Designing a minibinder for a plasmid pRiA4b Orf3-like protein

The binder covers a patch of beta strands and neighboring loops on the target, a plasmid pRiA4b Orf3-like domain-containing protein. This surface mixes hydrophobic side chains with charged ones. All structures and binding effects here are computed predictions, not measurements.

Target sequence: MARTWLSIQVTLVEGRGEFYWPRPGRVFAAARSHTFLQLAQSVDLAFARWDRGHLHAFDLQDGTRIGVPEADVFAEGLLDGEAVKLSRLALGERFAYEFDFGDRWTHLCEVAPEKIDPLDEFATTPLSPAPYWGWGEIPDQYGRRFDSDDGESKIPPDPERKDLPPLRPWWGDQRRSKRR

Starting binder, 63 residues: MRLKFIFPPSSSAWDRVEVVLRGEELAEELEALGLSDEEVLEELRRRVKPPSGAEVEIRKARR

Predicted complex (target, then binder):
């Protein structure tokens, strides 16, 4: 496979009134034929958003907004992320991604200045945008905090949310060689 | 120093990202020059504005 894919670095800027420094990040290999909806879904997974029943939007620098049109609500200027492909993005472009307009999970997205070959990072070509590098701790979507939260102790499961994914101090148990 | 930014409900995600990036970059520069936390905050409030011109409150974050 040739160097035909985008590399998109996504870093967490804000969520639930907290601002993150240093910003945790995940880097995605993404085909230009993938959609913005596919990117949103991959970002949400990589940033541990276990409750997906929220709207999202991308804000491009030129004022274009791409998100989820609702059947009974019209947002002016909102393009449908299922219809817009990542080929719209330029190399080196920066844009914003927001998940959950109430909690404002806000991300800086940066397209690398050079394309990549996904087979340098994966055994087979991914069907959707896929993370291949990352750093930093991802916070819980709803801020599960306990009196004994020292950052090293296990977070007890919430009995009423038994199906929640475990919190991860890194972007998961996956570790991969990364060439830079 | 850690910063907190208070944005109006109508702020766009891109405006918020740009303010935070500029604010944190400037704060780091001012801290390297030896300014106190209050001096840094005063300068940030004067110089860091969103492109929309919306009012943004900048504070020292709690730990």
């Amino acid at each position: 496979m040739a160097r035909t894919w985008l590399s998109i670095q996504v870093t967490l800027v804000e969520g639930r009134g907290e601002f993150y420094w240093p910003r945790p990040g995940r880097v995605f290999a993404a085909a230009r034929s993938h959609t913005f909806l596919q990117l949103a879904q991959s970002v949400d997974l990589a940033f541990a958003r276990w409750d997906r029943g929220h709207l999202h939007a991308f804000d491009l620098q030129d004022g274009t907004r791409i998100g989820v049109p609702e059947a009974d609500v019209f947002a002016e200027g909102l393009l449908d992320g299922e219809a817009v492909k990542l080929s719209r993005l330029a190399l080196g472009e920066r844009f914003a991604y927001e998940f959950d307009f109430g909690d404002r999970w806000t991300h800086l997205c940066e397209v690398a200045p050079e394309k990549i070959d996904p087979l340098d990072e994966f055994a087979t070509t991914p069907l959707s945008p896929a993370p291949y590098w990352g750093w930093g701790e991802i916070p819980d979507q709803y801020g599960r905090r306990f009196d004994s939260d020292d950052g090293e102790s296990k977070i007890p499961p919430d009995p009423e949310r038994k199906d929640l994914p475990p919190l991860r101090p890194w972007w998961g148990d996956q570790r991969r060689s990364k060439r830079r | 120093m850690r910063l907190k930014f208070i944005f109006p409900p109508s702020s766009s995600a891109w405006d918020r990202v740009e303010v935070v990036l500029r604010g944190e970059e400037l704060a780091e520069e001012l801290e390297a020059l030896g300014l106190s936390d209050e001096e840094v905050l005063e300068e940030l409030r004067r110089r860091v504005k969103p492109p929309s011109g919306a009012e943004v409150e900048i504070r020292k974050a709690r730990r």

The binder's first helix lies across the patch, while its F5 and F7 rest against target F19. Each round mutates the incumbent, the best design so far, and is compared with it. Mutations always refer to the binder.

Round 1. What does R16->T do in the first helix?

Prediction: The variant ranks far worse. The arginine forms salt bridges with target E14 and E98 and a hydrogen bond to target T106, despite lying against the like-charged target R104. With threonine there is no reliable pose, probably because a short, neutral side chain cannot bridge those acids.

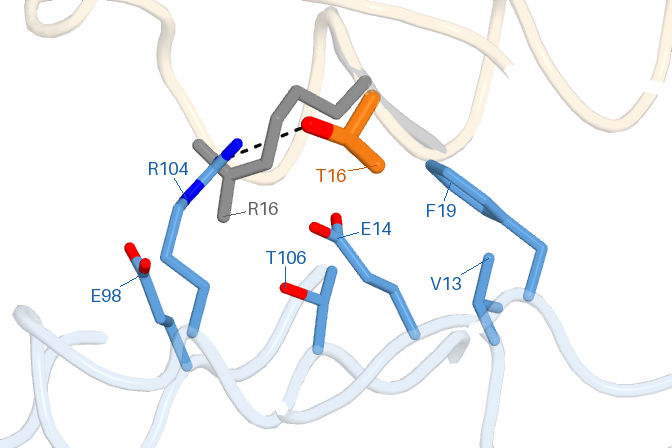
R16->T near target E14, E98, R104 and T106, with the old side chain gray, the new one orange and target residues blue. Only one of the repeated predictions is pictured each time, with dashes for its possible hydrogen bonds; some don't hold up in repeat predictions, and the text doesn't count them.

Round 2. How does F7->Y/A13->D/L21->R fare?

Prediction: The effect is strongly negative, and the binder's placement becomes uncertain. Originally, F7 touches target F19, the A13 backbone hydrogen-bonds to target D59, and L21 meets target L108. Aspartate beside an acid and arginine against leucine both look unfavorable, but neither is tested alone.

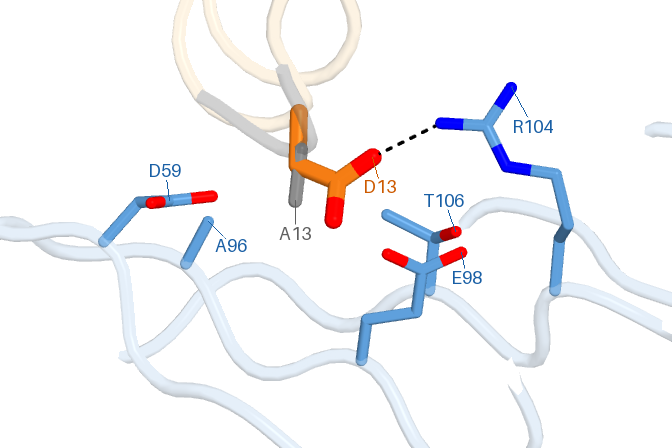
A13->D near target D59, E98 and R104.

Round 3. What follows from V20->E, further along the helix?

Prediction: It ranks far worse, with no dependable pose. Valine nestles against target V13 and F19, so glutamate would presumably bury a charge among hydrophobic groups.

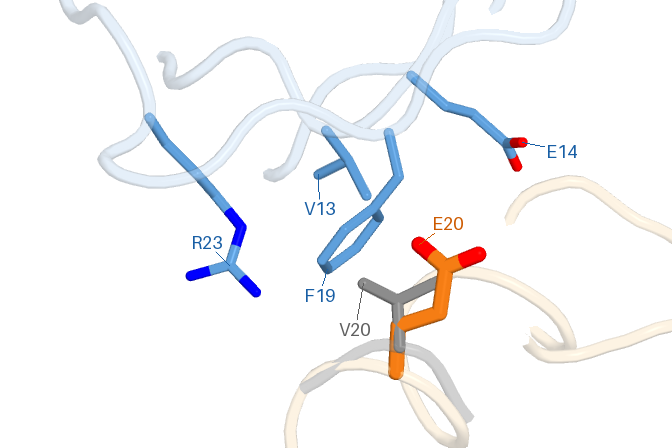
V20->E near target V13, E14 and F19.

Round 4. What about S11->A, in the loop before the helix?

Prediction: The effect is positive, and this becomes the incumbent. Serine only grazes target R104, alanine makes no lasting contact, and the backbone hydrogen bond from binder P9 to that arginine disappears. These contacts do not explain the gain.

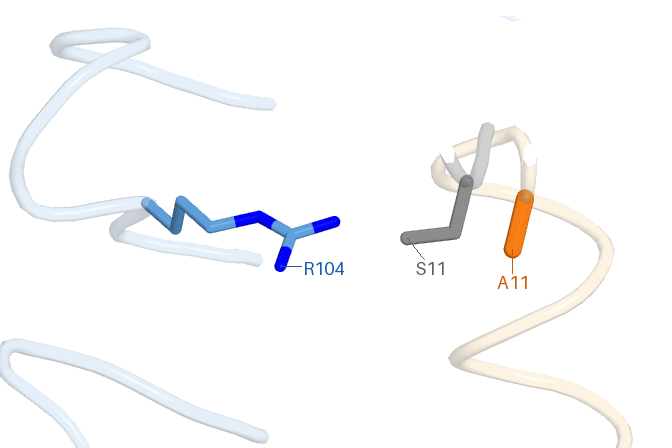
S11->A beside target R104.

Round 5. Where does K4->Y/W14->A/R16->D rank?

Prediction: Far worse, and no pose can be trusted. Before mutation, K4 touches target F19, and W14 spreads over target Q61, R94, F95 and A96. Alanine gives up that broad surface, while aspartate at 16 would face the target acids that arginine pairs with. Either could be costly.

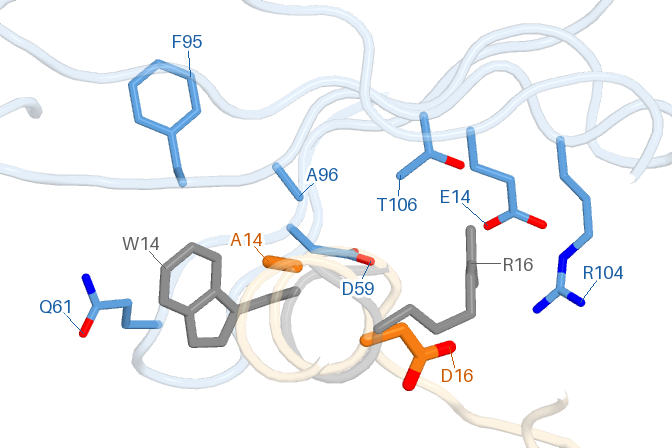
W14->A/R16->D laid onto the earlier design's pose, near target E14, Q61, F95 and A96.

Round 6. What comes of K4->D/V17->I/G23->A?

Prediction: This ranks better, and all three mutations join S11->A in the incumbent. Valine at 17 touches target L108, whereas the larger isoleucine also reaches target V13, A96 and T106. D4 mostly withdraws from target F19. Position 23 stays off the interface, though alanine generally suits helices better than glycine. Elsewhere, binder R2 meets target W21, and the P8 and P9 backbones hydrogen-bond to target R104. Fuller packing is a plausible cause, but the credit belongs to the set.

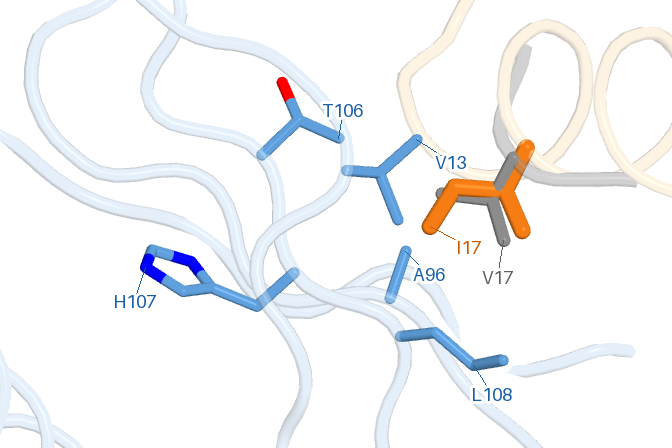
V17->I among target V13, A96, T106 and L108.

Round 7. How does R2->L/A11->Q/S12->T compare?

Prediction: It ranks about the same and is not kept. Leucine replaces arginine against target W21, Q11 has no stable contact, and position 12 still just brushes target D59. The binder loop's hydrogen bonds to target R104 vanish without evident cost.

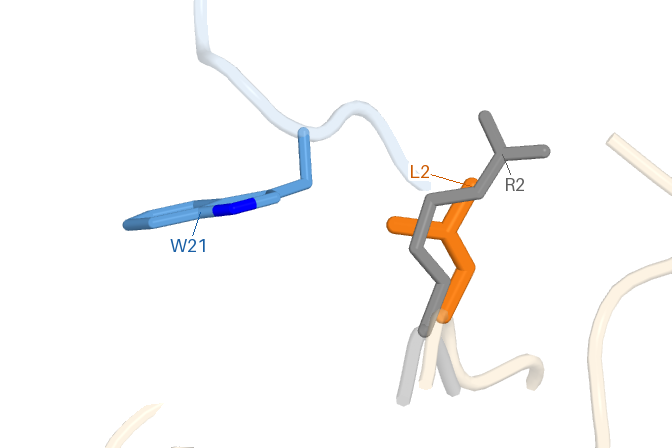
R2->L beside target W21.

Round 8. What happens with S12->K/A13->H/R16->Y?

Prediction: The effect is strongly negative, leaving the pose unresolved. S12 is marginal, but A13 sits close against target D59 and E98, where histidine may be too bulky. Tyrosine also lacks the charge behind R16's salt bridges, a loss that could suffice, judging from round 1.

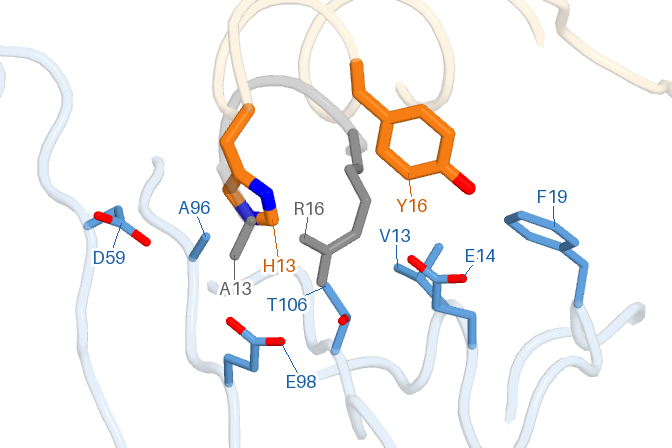
A13->H/R16->Y near target E14, D59, E98 and T106.

Round 9. And L21->M/E24->A/R63->E?

Prediction: The combination ranks worse. Methionine keeps the contact with target L108 and adds target R23. Alanine at 24 touches target W21 but cannot keep glutamate's salt bridge to target R23. E63 loses the terminal arginine's salt bridge to target E18 and its hydrogen bond to the target F19 backbone. A new pairing of binder E18 with target R94 apparently does not compensate.

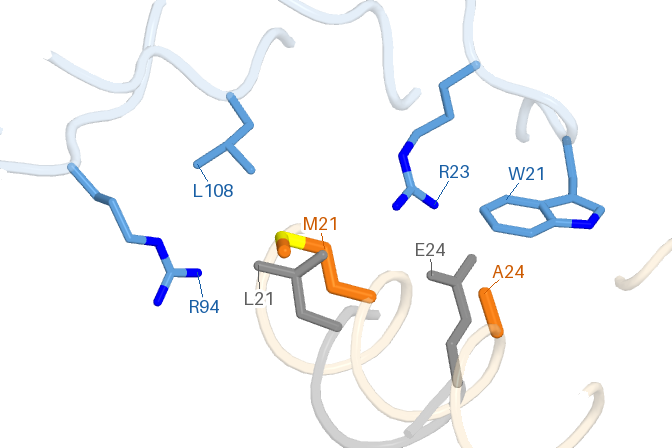
L21->M/E24->A near target W21, R23 and L108.

Round 10. What does R63->M do alone?

Prediction: The effect is neutral, so the incumbent stays. Methionine also gives up the links to target E18 and F19, suggesting that these contacts from a chain end contribute little.

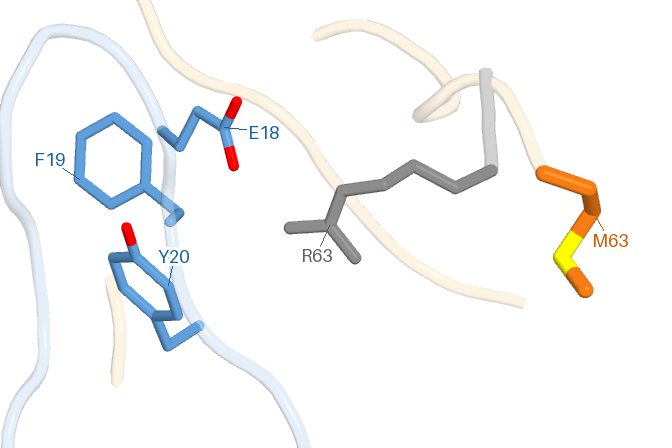
R63->M near target E18 and F19.

Round 11. What does E24->S do alone?

Prediction: Here the effect is negative. Serine touches target W21 and hydrogen-bonds to target R23, but the salt bridge is gone, as is binder R2's contact with target W21. A neutral hydrogen bond seems a poor substitute for the charge pair, which may also explain round 9.

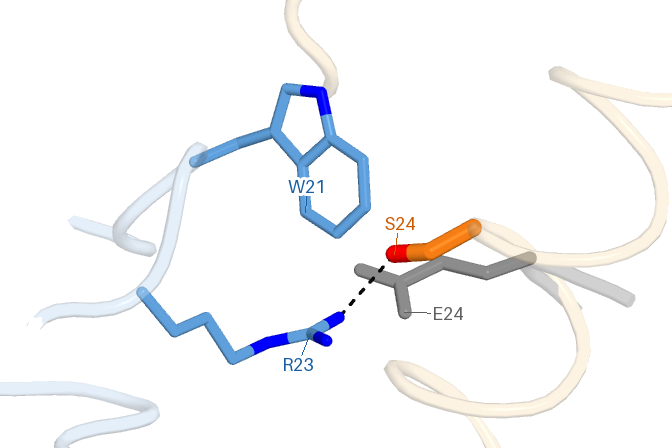
E24->S beside target W21 and R23.

Round 12. How does R2->H/R16->L/I17->V turn out?

Prediction: It ranks far worse. Histidine still meets target W21, and leucine lies against target V13, E14, F19 and T106, but without arginine's salt bridges or hydrogen bond. Valine retreats to target L108 alone. Hydrophobic contact at 16 seems unable to replace the charge, though the smaller residue at 17 may share the blame.

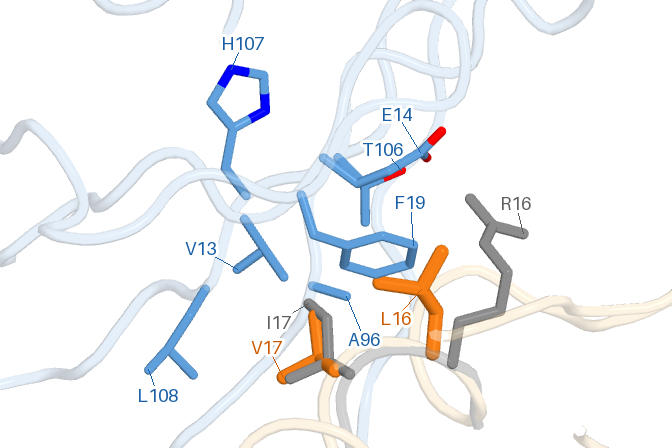
R16->L/I17->V near target V13, E14, T106 and L108.

Round 13. What is the effect of P8->Y?

Prediction: The ranking is essentially unchanged, and the mutation is dropped. Tyrosine finds no partner, and binder positions 8 and 9 lose their backbone hydrogen bonds to target R104, which again look dispensable.

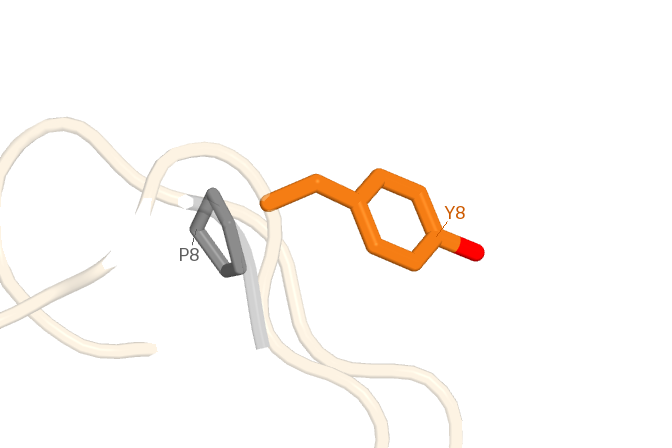
P8->Y, with no target residue close enough to draw.

Round 14. What of P8->N/E18->A/E42->A?

Prediction: This ties roughly with the incumbent, which remains. The same loop hydrogen bonds disappear. Binder positions 18 and 42, in the first and second helices, have no persistent target contact before or after.

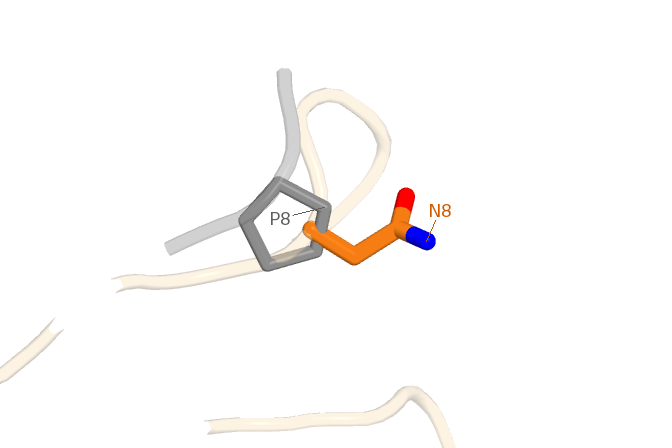
P8->N, with no target residue near enough to show.

Round 15. Where does D4->K/I17->V/P50->A land?

Prediction: It ranks worse. Position 4 skims target F19 either way, and loop position 50 stays off the interface. Valine keeps target A96 and L108 but loses target V13 and T106. This supports a preference for isoleucine without isolating it.

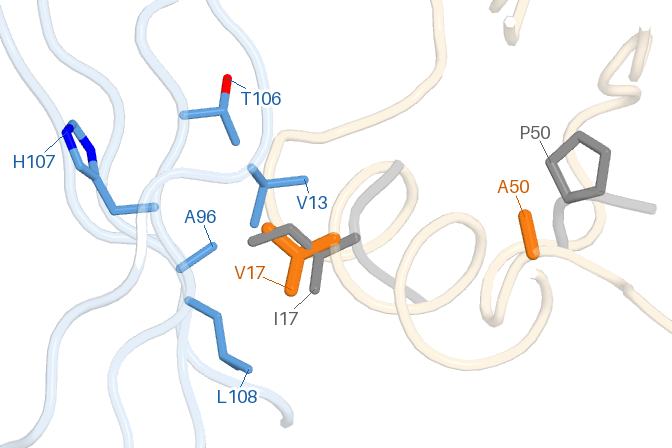
I17->V/P50->A, shown with target V13, A96, T106 and L108.

Round 16. What results from D4->W/P8->A/E24->R?

Prediction: A negative effect. Tryptophan reaches target G17, and A8 loses its link to target R104. Arginine at 24 rests on target W21, but its charge now matches that of target R23, the likeliest problem. Binder A13 also loses its hydrogen bond to target D59.

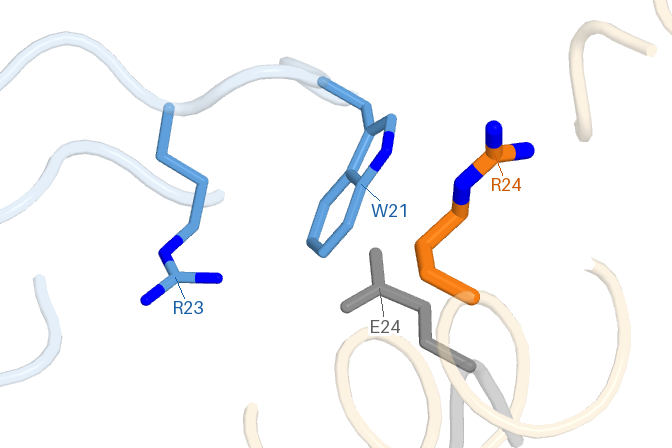
E24->R beside target W21 and R23.

Round 17. How does P8->S/A11->E/E24->P rank?

Prediction: Far worse. S8 has no lasting contact, and E11, like alanine, only grazes target R104. Proline loses the salt bridge to target R23, and binder A13 again lets go of target D59. Because proline disrupts helices, it may explain the larger drop than with other replacements at 24.

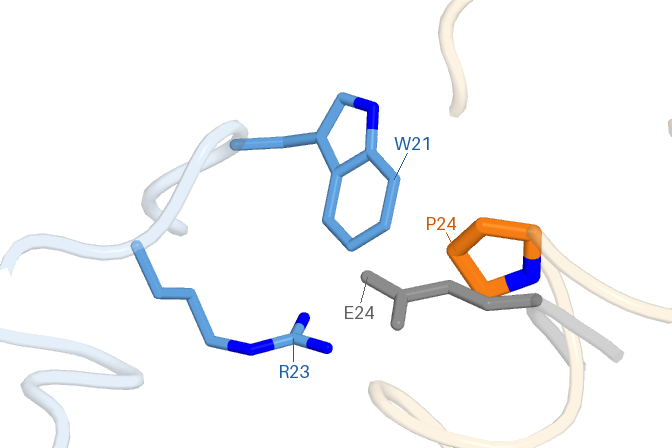
E24->P beside target W21 and R23.

The best design is the one from round 6, carrying K4->D/S11->A/V17->I/G23->A. It ranks far better than the start, and its interface is predicted with confidence.

Final binder: MRLDFIFPPSASAWDRIEVVLRAEELAEELEALGLSDEEVLEELRRRVKPPSGAEVEIRKARR

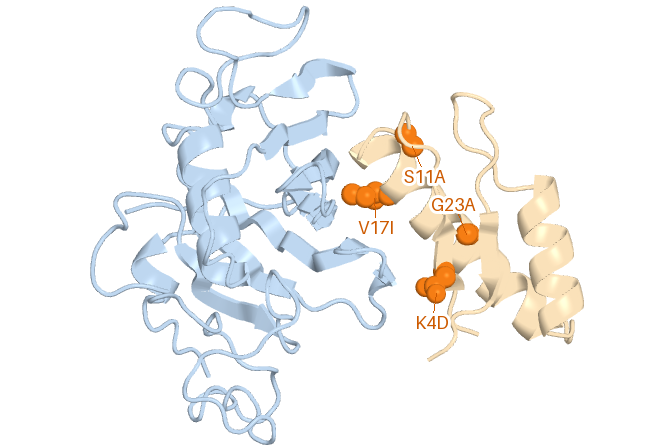
The final complex, with the target pale blue, the binder pale orange and side chains that differ from the start as orange spheres.

The predictions favor a helix with a hydrophobic face and well-placed charges. The clearest preferences are arginine at binder position 16 for target E14 and E98, valine at 20 for target V13 and F19, and glutamate at 24 for target R23. With less direct evidence, they favor isoleucine at 17 and leucine at 21 over target L108, tryptophan at 14 over target F95 and A96, and a small residue at 13 beside target D59. Binder F5 and F7 also cover target F19, though neither is tested alone. Alanine is preferred to serine at 11 for unclear reasons, while positions 8 and 63 tolerate change. The changes to avoid are removing the charge at 16 or 24, burying an acid at 20 and, probably, putting proline into the contact helix.